Reading the interface of a minibinder to a bacterial RNA methyltransferase protein

The target is a bacterial RNA 2-O ribose methyltransferase substrate binding domain-containing protein: MIVSSKNQKVKDIRRFLRCKGDRAVLEGPHLVQEAIASGLELDLVLATSTFLASAEARKLLPDLATPVSTVDEQILEDLCDADSPKGILAVVHLSRSGLGALPTLPETGVYVYGHQLQDPGNLGALARTAEAFGVSALLLSPNSVHPNHPRALRASAGSLLRQPVAVGVEPAELATLALPVEPTSVALVPRGGTPLEEFRSSLPLLLFVGSEGGGLPDSILEQADALLTIPIAEPVESLNVTVAVSDEAV

The starting design is a 67-residue minibinder: MSKRQRRLQRWIKMIMLRHTKAYTYVRKKVLEANDDLTEEEFEEQNKALDEELEEADEELEKLYAEN

Folding the sequences together gives this model.
């Protein structure tokens, strides 16, 4: 049983959480189950005695090939981002670095480029809805939140374990995607675009999503084949004067 | 309009509503830090931002219910 925060497995997990790279730390039985169902190999599994005695563990353990290290409850809680302890952690190998991390992409796909996405919950939700729609890949700019962020993984409900994702992708590198057909590029903007209800497009499609606060850079807006806007109630948008008073904050 | 096109439009709308929420939260934080506002000005502008969040939540809920 692991009872010391100086244990090598505990140190390794802290390092993986601090230095987002080729490893992801999965909190809780749901993400562990999704990793197993996705065919990912679990490098490490920690669980509390309380979790191992639970009904949920009885459902999970038969499918788990990786030996489980029993750990003190407080040590596990200290490793977790969640407010409530989940009783189990796992580590998987998930390389996301650059376009080379992507599988072969289909010619009729939809691709999403996220520019400086900052909110892990938003990235997780994007991945979840993208998987449901059938998006072929998510491409993230430098300085976007990392898809291995524990909050992003949790918000994705497992989609980030299956969705092809590449991080650190500059816009200029998009031309190196070896697609048989050049995609129609479309930028999502808060105002001034074609109303979504009027938009029609064939595949393949490359969708640009800007940062939550700063949007998309002019270089992308000027190069896109189309700009799209959803209709938003006019009274909400008429409050942009408030944002203008605080320009330096956004 | 094809079934695929309707699914695409719905998905894009979900993305844009999620971004609207995240951006509105940032705007609320900026508003809270603005020392130049009277209490009345703050309350009026904050209420409008809360209404924007509520509207986005309602639209997202409709979209999730359709699936």
């Amino acid at each position: 049983m692991i009872v010391s925060s100086k244990n090598q497995k505990v140190k390794d997990i802290r390092r993986f959480l601090r230095c987002k790279g080729d490893r992801a730390v999965l909190e809780g039985p749901h993400l562990v189950q999704e990793a197993i169902a996705s065919g990912l190999e679990l490098d490490l599994v920690l669980a509390t005695s309380t979790f191992l005695a639970s009904a949920e563990a009885r459902k999970l353990l038969p499918d788990l090939a990786t030996p489980v290290s029993t750990v003190d409850e407080q040590i596990l809680e200290d490793l977790c981002d969640a407010d409530s302890p989940k009783g189990i952690l796992a580590v998987v190998h998930l390389s996301r670095s650059g376009l080379g991390a992507l599988p072969t992409l289909p010619e009729t796909g939809v691709y999403v480029y996220g520019h400086q996405l900052q909110d892990p919950g938003n990235l997780g939700a994007l991945a979840r809805t993208a998987e449901a729609f059938g998006v072929s890949a998510l491409l993230l700019s430098p300085n976007s939140v990392h898809p291995n962020h524990p909050r992003a993984l949790r918000a994705s409900a497992g989609s980030l374990l299956r969705q092809p994702v590449a991080v650190g992708v500059e816009p200029a590198e998009l031309a190196t995607l070896a697609l048989p057909v050049e995609p129609t590029s479309v930028a999502l903007v808060p105002r001034g675009g074609t109303p979504l209800e009027e938009f029609r497009s064939s595949l393949p499609l490359l969708l640009f999503v800007g940062s939550e606060g700063g949007g998309l850079p002019d270089s992308i807006l000027e190069q896109a084949d189309a700009l799209l806007t959803i209709p938003i109630a006019e009274p909400v948008e008429s409050l942009n004067v408030t944002v203008a008073v605080s320009d330096e904050a956004v | 309009m094809s079934k695929r096109q309707r699914r695409l439009q719905r998905w894009i709308k979900m993305i844009m509503l999620r971004h609207t929420k995240a951006y509105t939260y940032v705007r609320k934080k900026v508003l809270e830090a603005n020392d130049d506002l009277t209490e009345e000005e703050f309350e009026e502008q904050n209420k409008a931002l809360d209404e924007e969040l509520e509207e986005a939540d309602e639209e997202l809920e409709k979209l999730y219910a359709e699936n």

The site centres on a hydrophobic surface formed by the target's strand residues Val110, Leu188, Leu205, Leu207 and Val209, flanked by helices bearing Leu126, Phe133 and Leu196. The binder lays its first helix along this surface and on toward the target's loop from Gly210 to Gly213, while its second helix passes target Ala233. All structures and binding effects here are computed, and none is measured. Each trial is built on the best design so far and compared with it, and swaps always refer to the binder.

Is predicted binding lost with H19M?

Result: Yes, it declines. In the first helix, binder His19 hydrogen-bonds to target Asn122 and the backbone of Gly210, and rests against Val209 and Glu212. The methionine variant cannot be placed reliably, so its contacts are unknown, but a side chain so poor at hydrogen bonding probably leaves that polar patch unsatisfied. His19 stays.

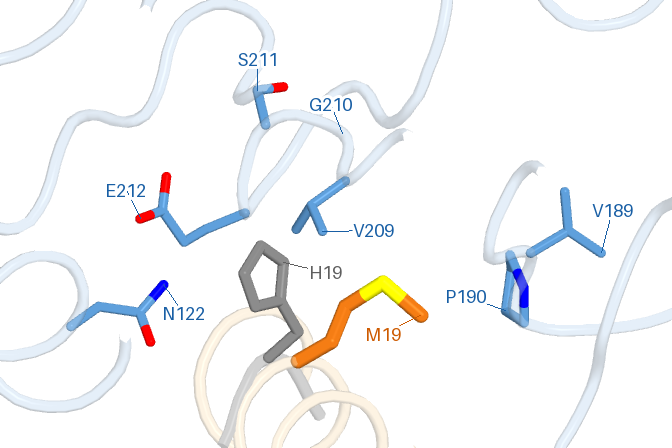
H19M laid onto the earlier design's pose, with the old side chain gray, the new one orange, and target residues including Asn122, Gly210 and Glu212 blue. Throughout, dashed lines are the polar contacts of just the one model drawn; some don't hold up in repeat predictions, and the text doesn't count them.

Is W11M a neutral change as far as modelled binding goes?

Result: No, it is predicted to be highly beneficial. Binder Trp11, in the first helix, reaches target Val110, Val112, Ala130, Phe133, Val135 and Leu207 and hydrogen-bonds to Thr129. Methionine keeps only Val110 and Phe133, so its own contacts do not explain the gain. Perhaps the slimmer side chain lets the helix settle better: binder Arg10 and Met14 now meet target Phe133, though some other contacts go. W11M is carried forward.

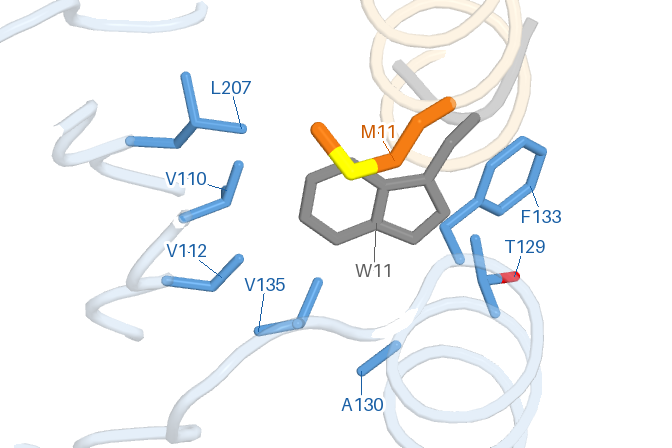
W11M among target Val110, Thr129, Phe133 and Leu207.

Is the I15V variant predicted to bind the target more strongly?

Result: No, it appears to bind more weakly. Binder Ile15 sits midway along the first helix against target Leu126 and Thr129. Valine, one carbon smaller, reaches only Leu126, which suggests that it underfills the space. Ile15 stays.

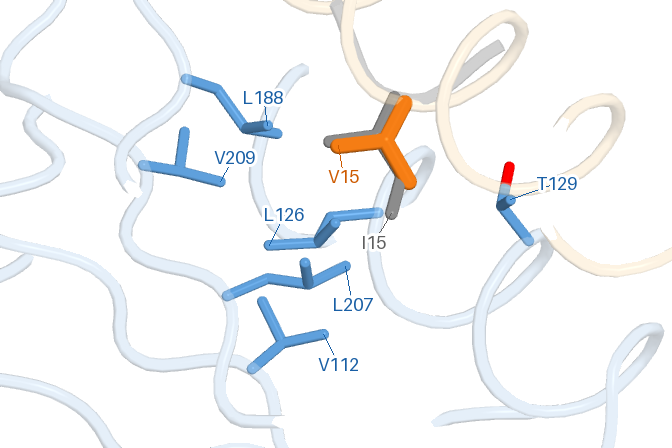
I15V beside target Leu126, Thr129 and Leu188.

Do A48K and E55K together strengthen the binder's computed hold on the target?

Result: No, predicted binding stays roughly where it was. Both positions lie in the second helix. Binder residue 48 has no lasting contact here as either alanine or lysine. Binder Glu55 touches target Ile232 and Ala233 and hydrogen-bonds to the latter's backbone, and lysine gives all this up at no evident cost. Neither swap is kept.

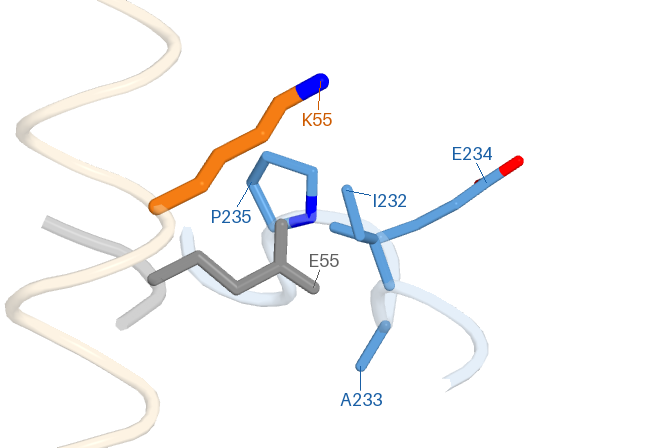
E55K beside the target loop from Ile232 to Pro235.

Is L8S likely to make the binder stickier toward the target?

Result: No, it is predicted to be far less sticky. Binder Leu8, early in the first helix, lies against target Leu205, which serine only grazes. Binder Gln9 also loses its hydrogen bond to the backbone of target Glu197. A small polar group probably leaves the hydrophobic surface poorly covered. Leu8 stays.

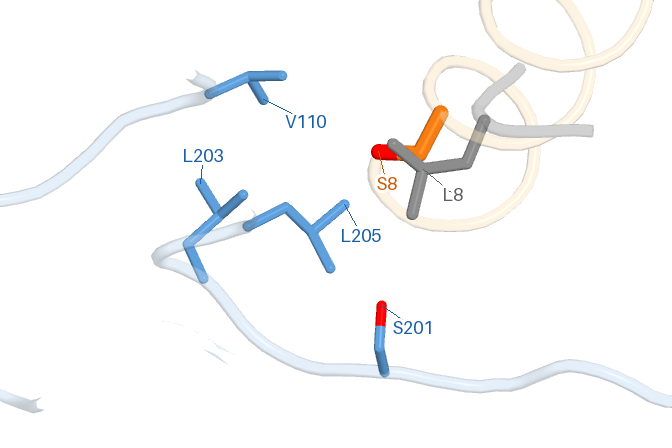
L8S with target Val110, Leu203 and Leu205.

Which label fits the predicted effect of K13R: beneficial, detrimental or neutral?

Result: Neutral. Lysine and arginine at this first-helix position both lean on target Leu196 and Ile230. Arginine adds a salt bridge to target Glu197, while binder Glu55 loses its hydrogen bond to target Ala233. These may offset each other, or competition from water may make the salt bridge worth little. The swap is not kept.

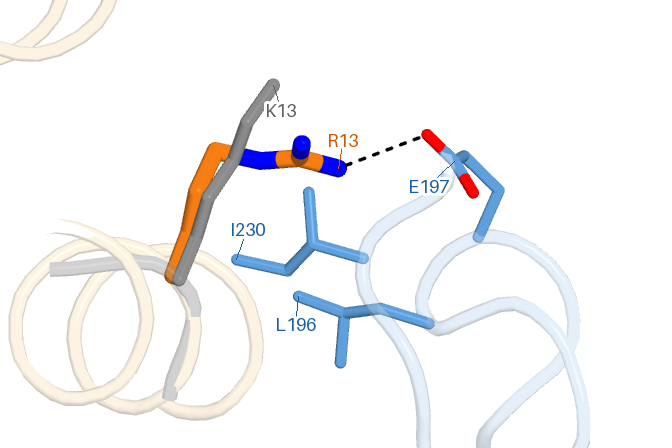
K13R with target Leu196, Glu197 and Ile230.

Is computed binding lost with R7L and A48L?

Result: No, it is preserved. Binder Arg7, in the first helix, hydrogen-bonds to the backbone of target Ala132 and rests on Phe133, whereas leucine just brushes that ring. Binder Leu48, like the alanine before it, finds no steady partner. The arginine's hydrogen bond seems dispensable, and the best design so far is unchanged.

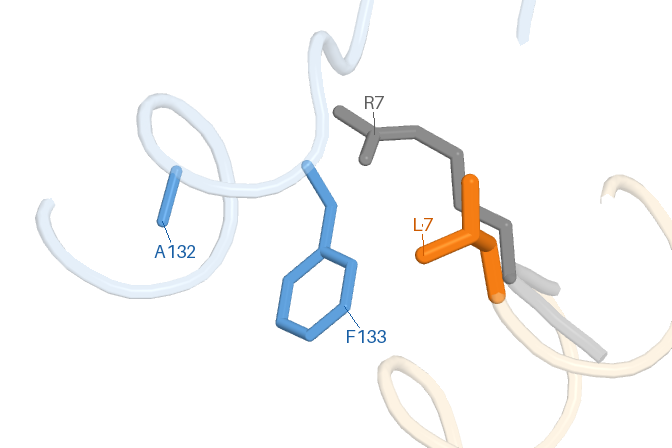
R7L beside target Ala132 and Phe133.

Is the pairing of Q9W and M11K neutral for predicted binding?

Result: No, it is severely detrimental. Binder Gln9 hydrogen-bonds to the backbone of target Leu196, Glu197 and Phe199, and binder Met11 touches target Val110 and Phe133. The variant has no trustworthy bound arrangement. Tryptophan may be too bulky to replace the glutamine, and lysine would bring a charge into hydrophobic surroundings, but the blame cannot be divided between them. Both are dropped.

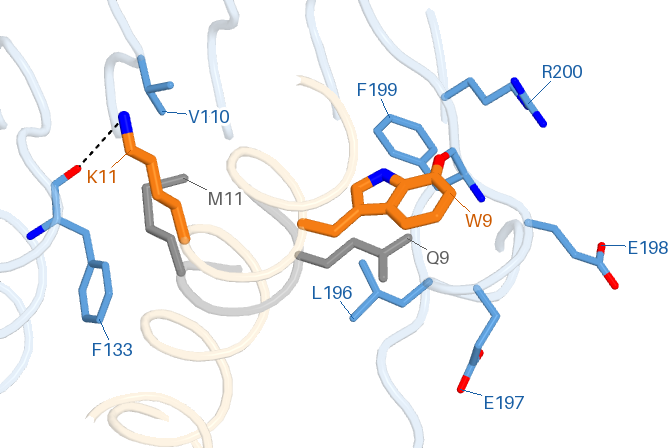
Q9W and M11K with target Val110, Phe133, Leu196, Glu197 and Phe199.

Is the variant with H19L and R27I predicted to bind more strongly?

Result: No, it appears to bind far more weakly. Leucine cannot make the side-chain hydrogen bonds of binder His19 to target Asn122 and Gly210. Binder Arg27, farther along the first helix, only skims target Leu239 beforehand. The variant's placement is too uncertain to read new contacts. The loss echoes H19M, though R27I may contribute, and neither swap is kept.

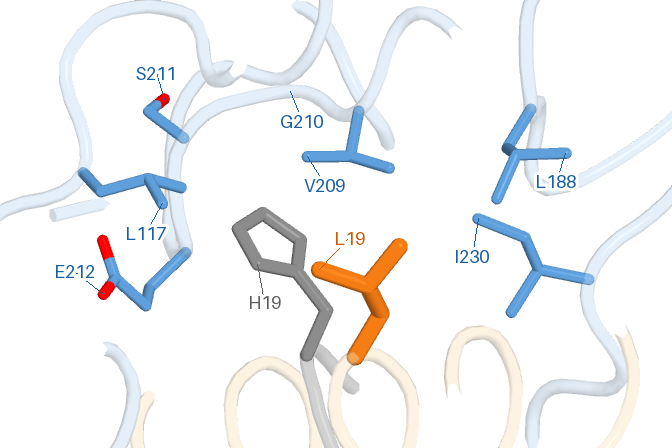
H19L near target Val209, Gly210 and Glu212.

Do R18N and Y23S strengthen the binder's modelled grip on the target?

Result: Yes, predicted binding strengthens greatly. In the first helix, binder Arg18 sits close to target Arg128, positive beside positive, whereas neutral asparagine rests on target Ala125. Binder Tyr23 lies against target Glu212 and Gly213, and serine stays against Glu212 while hydrogen-bonding to its backbone. Relief of repulsion and the new bond are both plausible causes, and this trial cannot separate them. The gain comes even though binder His19 loses its bond to target Asn122. Both swaps are carried forward.

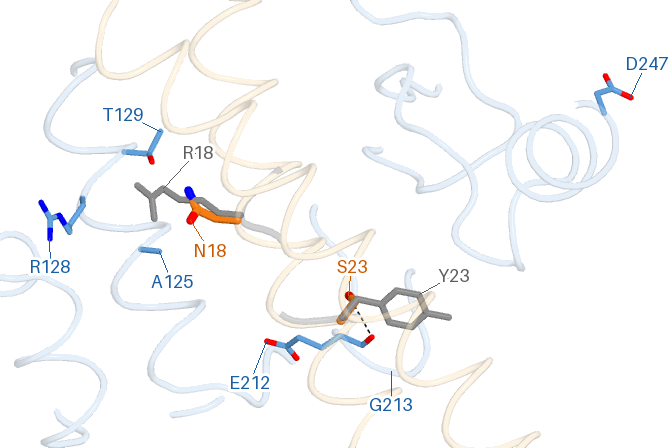
R18N and Y23S with target Ala125, Arg128, Glu212 and Gly213.

Are R10A and E52V likely to make the binder stickier?

Result: Yes, it is expected to be stickier. In the first helix, binder Ala10 keeps the contact that arginine has with target Phe133. In the second, binder Glu52 has no steady partner, while valine meets target Pro235, a sensible match of nonpolar surfaces. Binder Ala22 also gains target Asp119, and binder Asn67 reaches target Phe133. Neither swap can claim the credit alone, and both are carried forward.

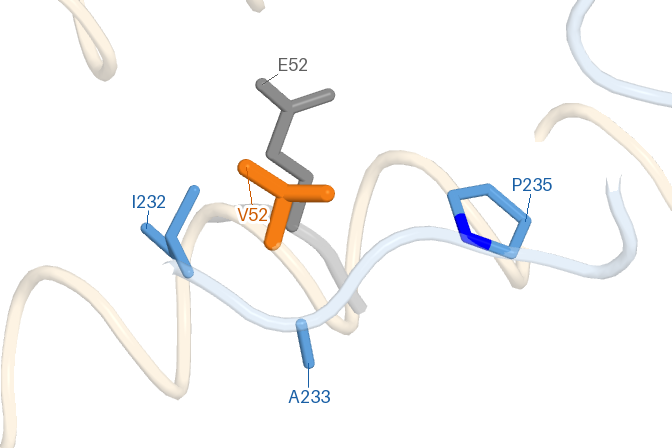
E52V beside target Ile232, Ala233 and Pro235.

How should we label the predicted effect of M11L with M14I: beneficial, detrimental or neutral?

Result: Neutral. Binder Leu11 keeps target Phe133 and trades Val110 for Val135. One helical turn along, binder Ile14 touches target Thr129 and Phe133 just as methionine does. This patch seems to accept several medium-sized hydrophobic shapes. The methionines stay.

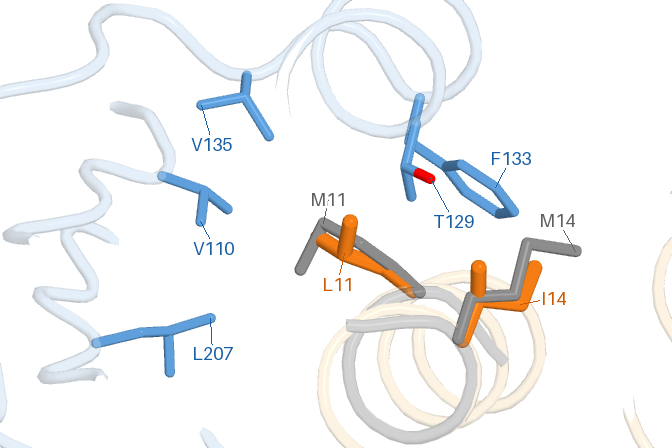
M11L and M14I with target Val110, Thr129, Phe133 and Val135.

Does the design lose predicted binding with N18Q?

Result: No, it is preserved. Both amides rest on target Ala125, and neither puts a positive charge near target Arg128, which may be why they behave alike. Binder Ala22 loses touch with target Asp119 without a clear penalty. Asn18 stays.

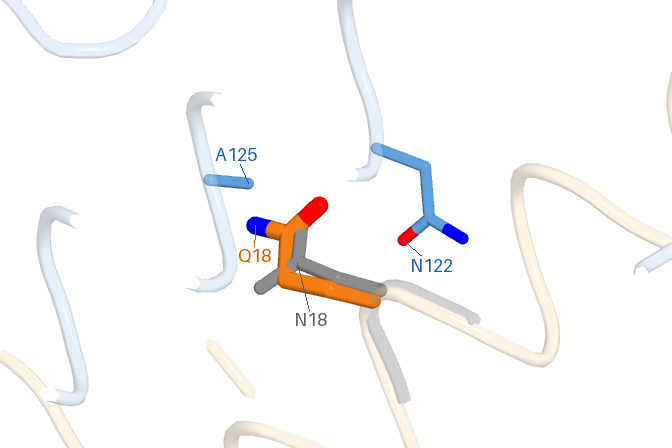
N18Q beside target Asn122 and Ala125.

Is Q9R with E55K a neutral change for computed binding?

Result: Yes, neutral. Binder Arg9 retains the glutamine's hydrogen bonds to the backbone of target Glu197 and Phe199, but loses the one to Leu196 and comes near the like charge of Arg200. Binder Lys55 touches target Ala233 without the glutamate's hydrogen bond. The surviving bonds from position 9 may be enough. Neither swap is kept.

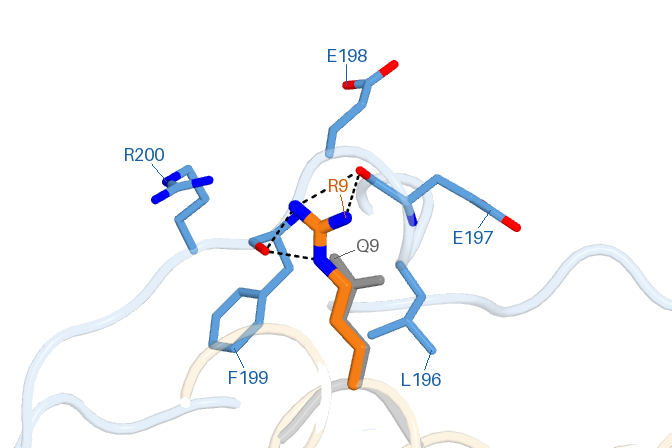
Q9R with target Leu196, Glu197, Phe199 and Arg200.

Is the E55V variant predicted to bind more strongly?

Result: No, it appears comparable. Binder Val55 keeps the contact with target Ile232 and forfeits the hydrogen bond to the backbone of Ala233. Taken with the lysine variants, this suggests that the bond contributes little. Glu55 stays.

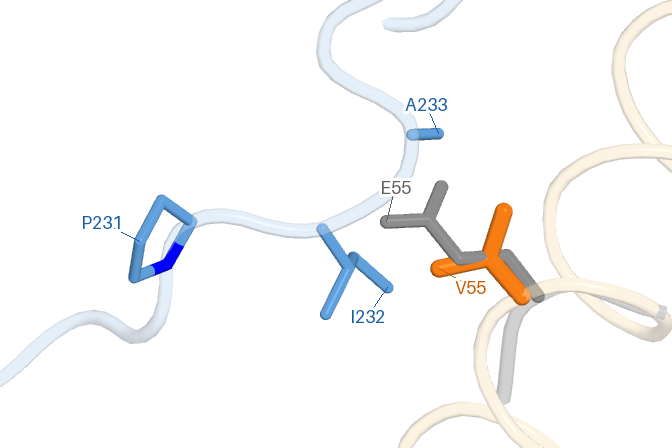
E55V beside target Pro231, Ile232 and Ala233.

Do Q5M and N18Q tighten the binder's predicted hold?

Result: No, modelled binding stays about where it was. Near the start of the first helix, binder Gln5 lies on target Arg200 and hydrogen-bonds to the backbone of Ser201. Methionine touches both without that bond. Binder Gln18 keeps target Ala125 and this time adds a hydrogen bond to Thr129. The exchange brings no net advantage, and neither swap is kept.

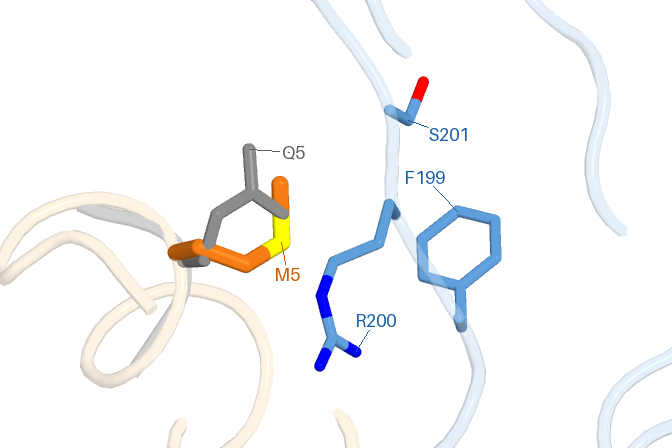
Q5M with target Phe199, Arg200 and Ser201.

Are H19Q and R27K likely to make the binder stickier toward the target?

Result: No, predicted stickiness is essentially unchanged. Binder Gln19 keeps the histidine's contact with target Val209 and its hydrogen bond to the backbone of Gly210, and also bonds to Asn122. Binder Arg27 by now hydrogen-bonds to target Asn240, whereas lysine merely grazes Leu239. Set beside the methionine and leucine variants, this suggests that position 19 needs a hydrogen-bonding group more than a ring. Neither swap is kept.

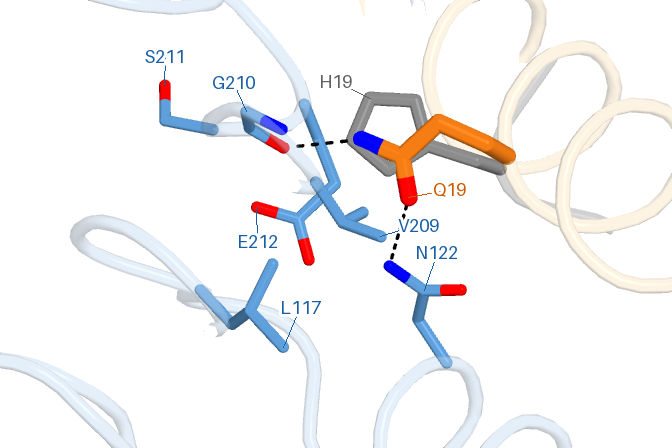
H19Q with target Asn122, Val209 and Gly210.

Is the predicted effect of S23E beneficial, detrimental or neutral?

Result: Neutral. Binder Glu23 still touches target Glu212 but lacks the serine's hydrogen bond to its backbone. Even a negative charge is tolerated here, so that bond is probably not the main source of the earlier gain from R18N and Y23S. Ser23 stays.

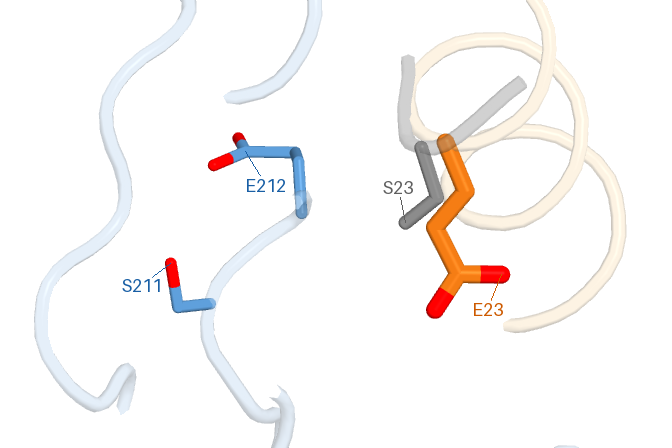
S23E beside target Ser211 and Glu212.

The best design overall carries R10A, W11M, R18N, Y23S and E52V. It is predicted to bind far better than the start, and its interface is modelled with confidence.

Its sequence is: MSKRQRRLQAMIKMIMLNHTKASTYVRKKVLEANDDLTEEEFEEQNKALDEVLEEADEELEKLYAEN

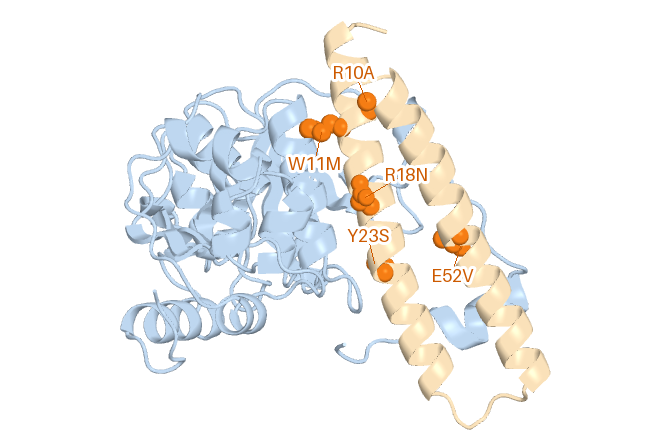
The whole final complex, with the target pale blue, the binder pale orange, and side chains that differ from the start as orange spheres.

So what does this target want from a binder? The predictions favor a first helix with a well-fitted hydrophobic face: leucine at 8 against target Leu205, isoleucine at 15 against target Leu126 and Thr129, and a medium-sized side chain such as methionine or leucine at 11 beside target Phe133. Binder Ile12 and Met16 complete that face around target Leu188, though no trial tests them.

On either side, the predictions favor polar groups that reach the target's backbone: glutamine or arginine at binder position 9, and histidine or glutamine at 19. A neutral amide at 18 with serine or glutamate at 23 does well, as does alanine at 10 with valine at 52, although those gains come from paired swaps. Binder positions 5, 7, 13, 48 and 55 tolerate the changes tried.

The predictions argue against shrinking the binder's side chains at 8 or 15, placing tryptophan at 11, or making 19 nonpolar. Less certainly, they also argue against a charge at 11 and a positive side chain beside target Arg128.